Design notes: a nanobody against a SufE-family protein from Actinobacillus delphinicola

The site on this target poses a mixed chemical problem. A nonpolar patch on a helix lies close to acidic side chains, neighboring loops offer polar backbone groups, and a strand presents polar, aromatic and charged residues side by side. A binder has to cover the greasy part without stranding the polar groups around it. The target is the Fe-S metabolism associated SufE protein of Actinobacillus delphinicola, possibly one domain of it; SufE proteins help supply sulfur for iron-sulfur clusters. The binder is a nanobody. The structures described here were computed, and every change in binding is likewise a prediction, not a measurement.

Target sequence: MLKEKLQNATNWQERFRLLIQASKNLPIPSEQEREEMEEIHGCEARLWWQMEKNATGLQFKAYSEARIMNGILFLLLEELNGMPLSAIKTFSLDSFFEKNGILQNLSQTRRLGLKEIEKRLQQAEYC

Starting nanobody: QVQLVESGGGLVQAGGSLRLSCAASGIISSITYYAWYRQDPGKQRALVARIKSSGSTDYDDSVKGRFTISRDNAKNTVHLQMNSLKPEDTAVYYCNAWSLPYNRNYWGQGTQVTVSS

Here is the predicted structure of the unmutated complex.
């Protein structure tokens, strides 16, 4: 849904608007839920990440204090959840964000946070 | 928030076919993926097939080439076409939906599929 809208958009201003609107649909974790999540450091805004194994497979959760990052996280989680483990381990964030017209407009600090997420995806078998 | 109702199960001879249907209602625009699970007596539910809102699909190895998951957005239904059925395909089949915005799984009541030799 969001992915299709982003791919049909013609400029960054439209994509930015779509991402900000999508950020409103990302679940906000409670303080107790954040205690169970990993905080990823080195980002300008705080960023939380979690991978869980449950009866329906792998489930990913993420949250940031920055609205535009929450739109990017919503896009990412919409893609990752429901993927088989083998696809998750080989998932390329750069390729994905390029296809969605986002990569060229990511700040360095946002790229660092997303790179940390990519490392955790590659290590899913260990958890 | 979301209700799922399965239909199409029943008794069929080995080598035969069945088409399971799942009607979804409620706040279905938020659904990230639909799936079919099976449950054998005394076991946990196991994934059979999954279809994302993008249309991409994923299958358990035991059903690849025999089962096809599809969705009809106009009717808000999800289907599992089950071909070349084997006795080991006998199970209760459940429709499942997952919503990222609500962080919730929804389940149907299940439909029995029995494949006789």
């Amino acid at each position: 849904m969001l992915k299709e809208k982003l791919q049909n958009a013609t400029n960054w201003q439209e994509r930015f608007r779509l991402l900000i609107q999508a950020s409103k649909n990302l679940p906000i974790p409670s303080e107790q839920e954040r205690e169970e999540m990993e905080e990823i450091h080195g980002c300008e805004a705080r960023l939380w990440w979690q991978m869980e194994k449950n009866a329906t497979g792998l489930q990913f959760k993420a949250y940031s204090e920055a609205r535009i990052m929450n739109g990017i996280l919503f896009l990412l989680l919409e893609e990752l959840n429901g993927m088989p483990l083998s696809a998750i381990k080989t998932f390329s964030l750069d390729s994905f964000f390029e296809k969605n017209g986002i990569l060229q407009n990511l700040s360095q600090t946002r790229r660092l946070g997303l790179k940390e997420i990519e490392k955790r995806l590659q290590q899913a078998e260990y958890c | 928030q979301v209700q799922l109702v399965e239909s199409g199960g029943g008794l069929v001879q080995a080598g035969g076919s069945l088409r399971l249907s799942c009607a979804a209602s409620g706040i279905i625009s938020s659904i990230t993926y639909y799936a079919w699970y099976r449950q054998d007596p005394g076991k946990q539910r196991a994934l059979v097939a999954r279809i994302k809102s993008s249309g991409s699909t994923d299958y358990d190895d035991s059903v690849k080439g025999r089962f096809t998951i599809s969705r009809d957005n106009a009717k808000n239904t999800v289907h599992l076409q089950m071909n070349s059925l084997k006795p080991e395909d006998t199970a209760v089949y459940y429709c499942n939906a997952w919503s990222l915005p609500y962080n919730r799984n929804y389940w149907g009541q299940g439909t029995q599929v029995t494949v006789s030799s």

Residues are numbered sequentially along each chain, not by an antibody scheme. In the starting model, the binder's L100 and P101, both in CDR3, covered the target's F74, with L100 also reaching L77 and E78 and P101 reaching N25. W98 in CDR3 lay against Q59 and N81, and Y33 in CDR1 against N81 and G82. In CDR2, the side chains of R50 and K52 hydrogen-bonded to target backbone, R50 at T56 and G82 and K52 at E79, while D58 touched P84. T32 in CDR1 met E78. Framework residues Y37 and W107 both sat on T56. This design was the first parent.

1. Variant P101R made one replacement, in CDR3. Its predicted affinity was higher than the parent's, and R101 was carried forward. P101 had rested against the target's N25 and F74. R101 gave up the F74 contact but stayed against N25 and hydrogen-bonded to it, while the binder's K52 gained hydrogen bonds to the backbone of E78 and N81. The longer, polar arginine probably suited the polar N25 better than proline did.

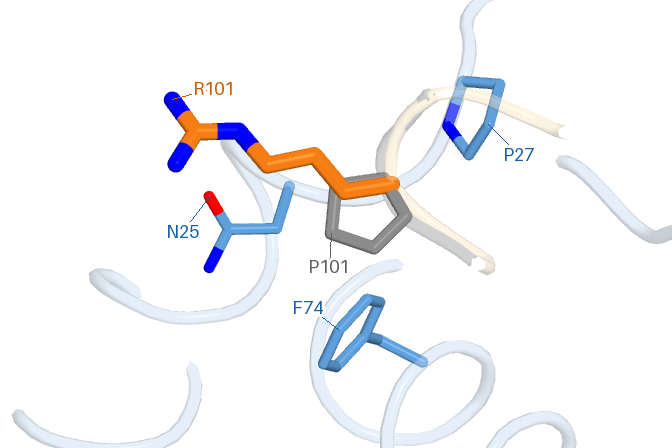
P101R beside the target's N25, P27 and F74, with the old side chain in gray, the new one in orange and the target's residues in blue. The close-ups each come from a single predicted structure, whose polar contacts are dashed; the discussion ignores those that don't recur across predictions.

2. Variant Y33H + W98Q made one replacement in CDR1 and one in CDR3. It was predicted to diminish binding greatly, and the parent was kept. Y33 had covered the target's N81 and G82, and W98 had covered Q59 and N81. The variant's complex could not be modelled reliably, so its new contacts are unknown. Both replacements reduced aromatic surface, which may have mattered, but the pair cannot be separated.

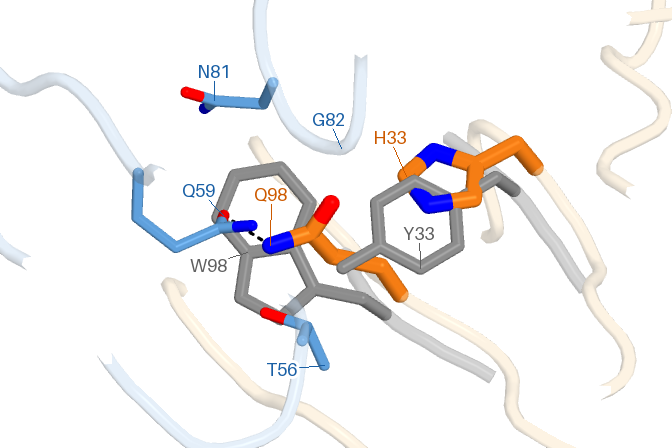
Y33H and W98Q near the target's T56, Q59, N81 and G82.

3. Variant R50Y + R101S changed CDR2 and CDR3. The predicted effect was strongly negative, so the parent stayed in place. R50 had hydrogen-bonded through its side chain to the backbone of the target's T56 and G82, and R101 had bonded to N25. No trustworthy placement emerged for the variant. Each replacement removed a long, positively charged side chain, a plausible reason for the loss, though the share owed to each is unknown.

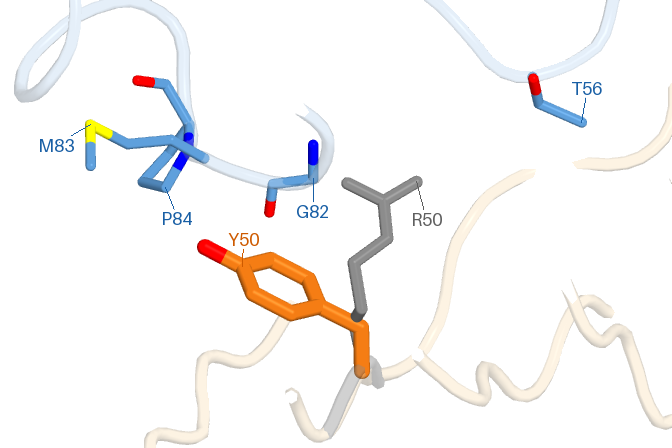
R50Y, laid onto the parent's pose, near the target's T56, G82, M83 and P84.

4. Variant Y33Q + S53T changed CDR1 and CDR2. Predicted affinity fell far below the parent's, and neither replacement was kept. Y33 had lain against the target's N81 and G82, whereas S53 had only grazed M1. The model of the variant was too uncertain to show what replaced these contacts. Glutamine is polar but has no aromatic ring, so lost ring contact is a possible cause; the small change at S53 was not tested alone.

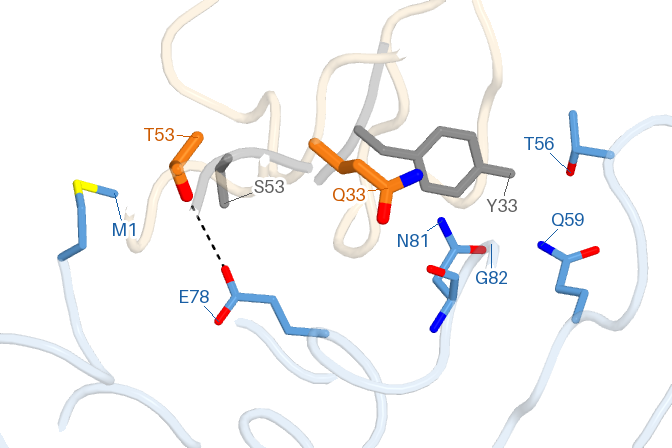
Y33Q and S53T near the target's M1, T56, Q59, E78, N81 and G82.

5. Variant S53N + L100V changed CDR2 and CDR3. It was predicted to bind much more weakly, leaving the parent unchanged. S53 had made only marginal contact with the target's M1, but L100 had sat against F74, L77 and E78. The new complex was not resolved with confidence. Valine is nonpolar like leucine but smaller, so it may have filled the space beside the helix less well.

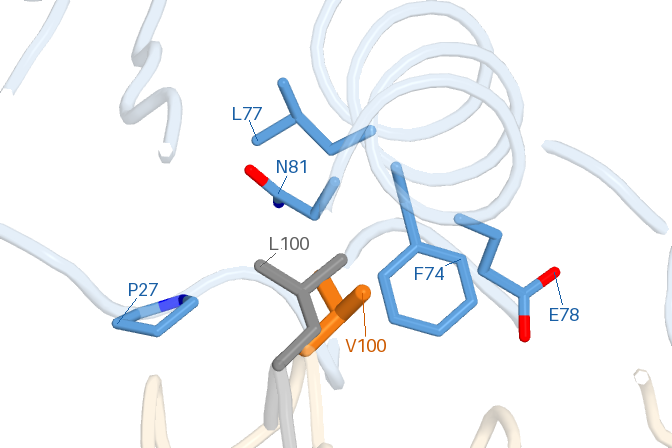
L100V near the target's P27, F74, L77, E78 and N81.

6. Variant N96L + L100H made two replacements in CDR3. Predicted affinity was again far lower, and the parent was retained. N96 had no lasting contact with the target, while L100 covered F74, L77 and E78. The variant gave no dependable interface to compare. Histidine is more polar than leucine and probably a poorer partner for F74 and L77, although a contribution from N96L cannot be excluded.

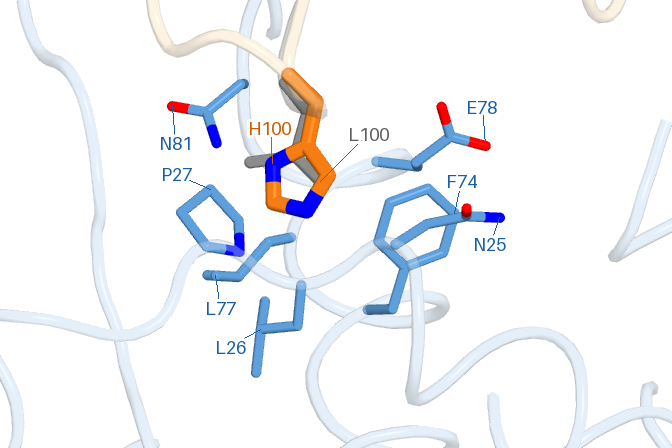
L100H, laid onto the parent's pose, near the target's N25, L26, P27, F74, L77, E78 and N81.

7. Variant L100W + R101L replaced two adjacent CDR3 residues. The predicted effect was negative and large; the parent did not change. L100 had contacted the target's F74, L77 and E78, and R101 had both touched and hydrogen-bonded to N25. Where the new side chains would lie remained unclear. Tryptophan is nonpolar enough for the patch but much bulkier than leucine, so crowding is one possible reason, confounded by the loss of arginine next door.

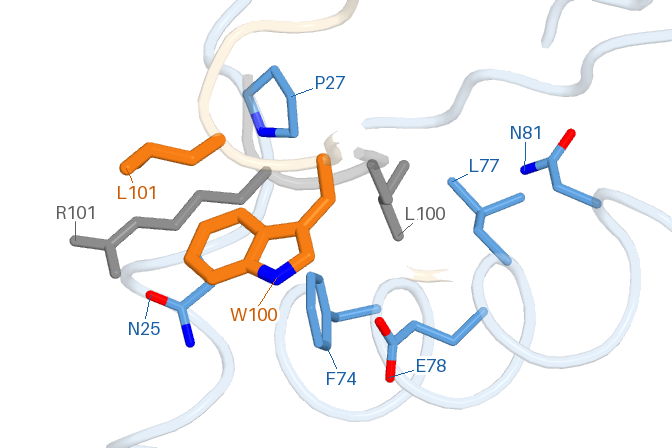
L100W and R101L, laid onto the parent's pose, near the target's N25, P27, F74, L77, E78 and N81.

8. Variant T32F + K52R changed CDR1 and CDR2. It was predicted to diminish binding severely, and the parent carried on. T32 had hydrogen-bonded to the target's E78, and the K52 side chain had bonded to the backbone of E78, E79 and N81. The variant could not be placed with any certainty. Phenylalanine's side chain cannot hydrogen-bond to E78 as threonine's did, which may be part of the explanation; the effect of K52R is not separable here.

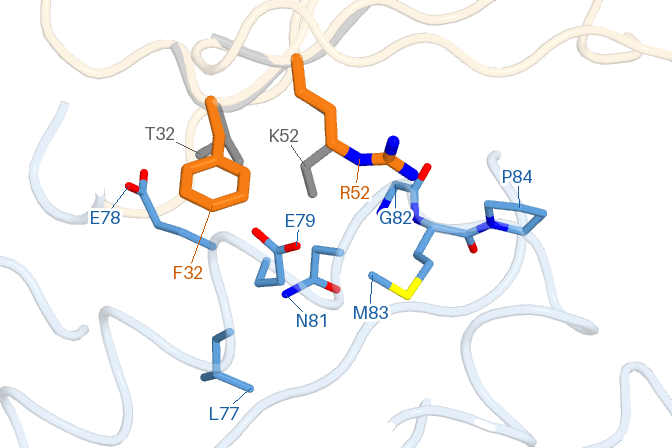
T32F and K52R, laid onto the parent's pose, near the target's L77, E78, E79, N81, G82, M83 and P84.

9. Variant D58T + N103F changed CDR2 and CDR3. Its predicted affinity was far higher, and both replacements entered the parent. D58 had rested on the target's P84; T58 made only slight contact with G82 and P84. N103 had hardly touched Q59 and K61, whereas F103 lay across E52, Q59, F60 and K61. Y33 also gained a hydrogen bond to Q59. The large aromatic side chain at position 103 probably helped by covering more of the strand, though D58T was not tested separately.

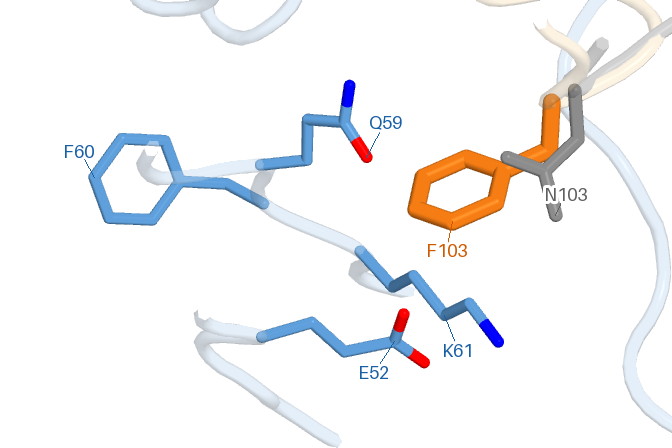
N103F near the target's E52, Q59, F60 and K61.

10. Variant L100N + F103H made two replacements in CDR3. Predicted affinity dropped steeply, and the parent remained. L100 had covered the target's F74, L77 and E78, while F103 had covered E52, Q59, F60 and K61. The variant's interface could not be determined. Both new side chains are more polar than the old ones, so weaker nonpolar contact is a reasonable inference, with no way to apportion it.

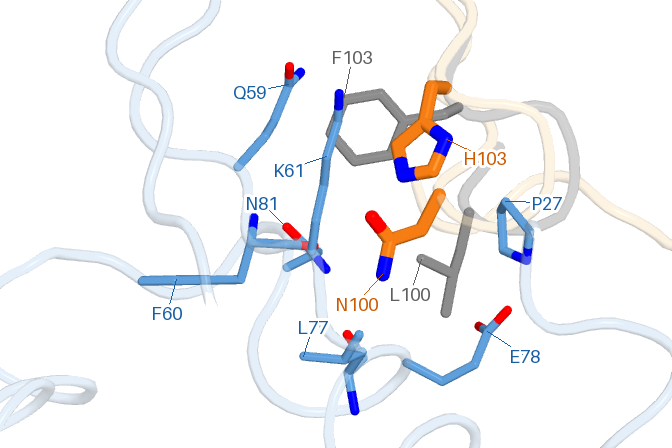
L100N and F103H, laid onto the parent's pose, near the target's P27, Q59, F60, K61, L77, E78 and N81.

11. Variant I28T + W98F + R104K made one replacement in CDR1 and two in CDR3. It was predicted to boost binding, and all three became part of the parent. F98 kept W98's contacts with the target's Q59 and N81. Positions 28 and 104 had no stable target contact before or after. Elsewhere, N105 gained a hydrogen bond to Q59 and T32 lost its bond to E78. These mixed changes do not clearly explain the gain, nor show which replacement produced it.

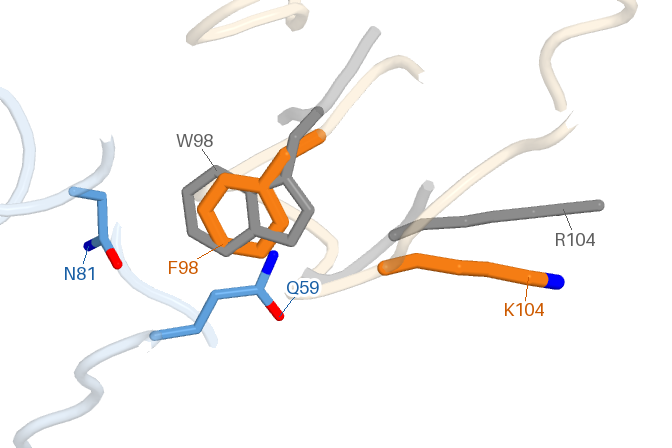
W98F and R104K near the target's Q59 and N81.

12. Variant S53G + R101M changed CDR2 and CDR3. Predicted affinity was about the same as the parent's, and the parent was not replaced. S53's slight contact with the target's M1 disappeared with glycine. In this parent R101 touched N25 without a hydrogen bond, and M101 kept that touch. Methionine is also long, which may be why little changed.

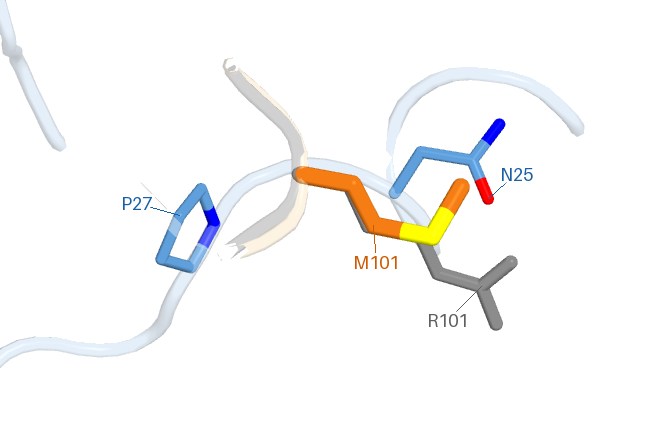
R101M near the target's N25 and P27.

13. Variant S53M + F103K changed CDR2 and CDR3. The predicted effect was strongly negative, and the parent held. M53 lost the faint contact S53 had made with the target's M1. F103 had covered E52, Q59, F60 and K61; K103 instead touched P27 and formed a salt bridge with E33. T32 and R101 gained hydrogen bonds to E78 and N25, but N105 lost its bond to Q59. The new charge pairing probably did not make up for the lost aromatic contact.

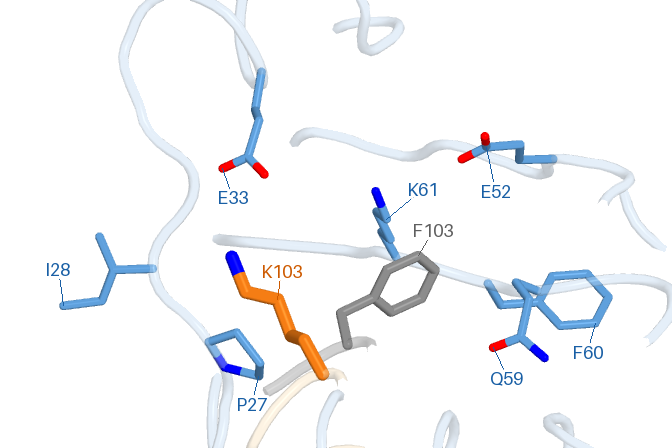
F103K near the target's P27, I28, E33, E52, Q59, F60 and K61.

14. Variant T32L + Y33Q made two replacements in CDR1. It was predicted to bind far more weakly, so the parent was kept. T32 had lightly touched the target's E78 and N81, and L32 settled on N81. Y33 had hydrogen-bonded to Q59 and covered N81 and G82; Q33 only skimmed all three. Y37 lost its bond to the T56 backbone, and R50 and K52 lost contact with G82, despite new contacts from L100 to P27 and N105 to T56. The smaller, non-aromatic glutamine probably covered the loop less well.

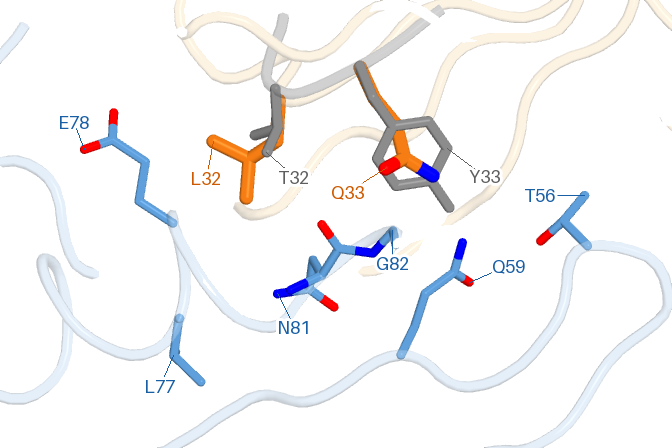
T32L and Y33Q near the target's T56, Q59, L77, E78, N81 and G82.

15. Variant K52R + F103W + N105H changed one CDR2 residue and two in CDR3. Predicted affinity was much lower, and the parent stood. R52 kept its bond to the target's E79 backbone and added a salt bridge with E79, but lost the bonds K52 had made to the backbone of E78 and N81. W103 kept Q59, F60 and K61 but not E52. H105 still bonded to Q59 and also to T56, while Y33 lost its bond to Q59. With contacts both gained and lost, the size of the drop is not clearly explained.

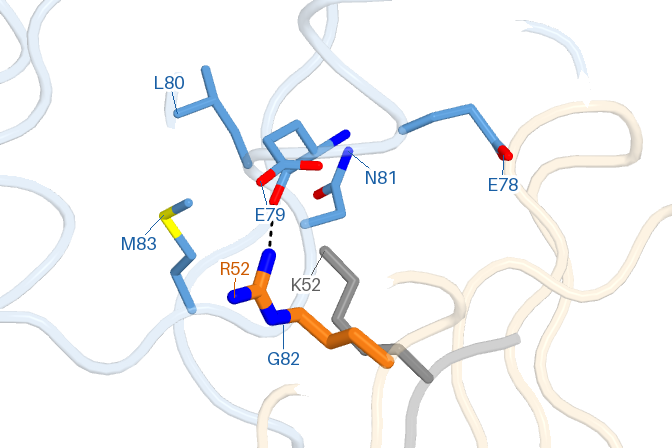
K52R near the target's E78, E79, L80, N81, G82 and M83.

The best design overall was the parent left after variant 15. It differed from the start by I28T, D58T, W98F, P101R, N103F and R104K, and its predicted affinity was far higher than the starting design's.

Final nanobody: QVQLVESGGGLVQAGGSLRLSCAASGITSSITYYAWYRQDPGKQRALVARIKSSGSTTYDDSVKGRFTISRDNAKNTVHLQMNSLKPEDTAVYYCNAFSLRYFKNYWGQGTQVTVSS

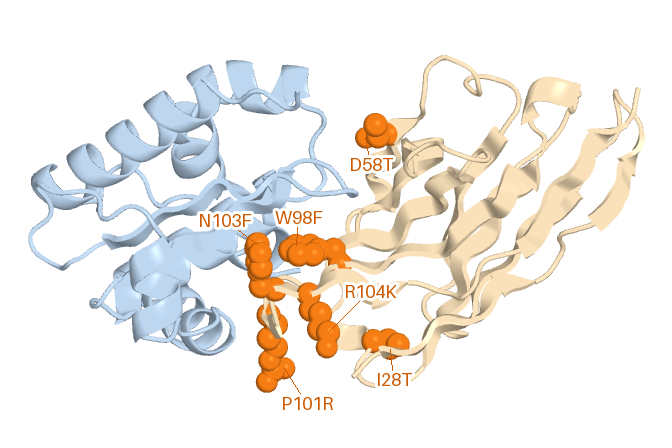
The whole final complex, with the target in pale blue, the binder in pale orange and the side chains that differ from the start as orange spheres.

What this target wants from a binder, as far as the predictions go, is a nonpolar center with polar contacts around it. Position 100 is favored as leucine, against the target's F74 and L77: valine, histidine, tryptophan and asparagine all appeared in much weaker variants, though always beside another replacement. Position 103 favors phenylalanine across E52, Q59, F60 and K61; histidine, lysine and tryptophan fared poorly there, again in company. Position 33 favors tyrosine over N81 and G82, where histidine and glutamine did not hold up. At position 98 an aromatic side chain fits the evidence, with phenylalanine preserving tryptophan's contacts.

Around that center, the predictions favor keeping lysine at 52 and arginine at 50, whose side chains bond to exposed loop and helix backbone. Arginine at 52 accompanied two large losses, so matching charge alone may not be enough. Position 101, beside N25, favors a long side chain: arginine improved on proline when tested alone, and methionine was about equal in a paired variant. Asparagine at 105, bonded to Q59, is worth keeping, though its replacement was tested only in a group. The main things to avoid are shrinking or polarizing the residue at 100, and trading the aromatic ring at 103 for a charge.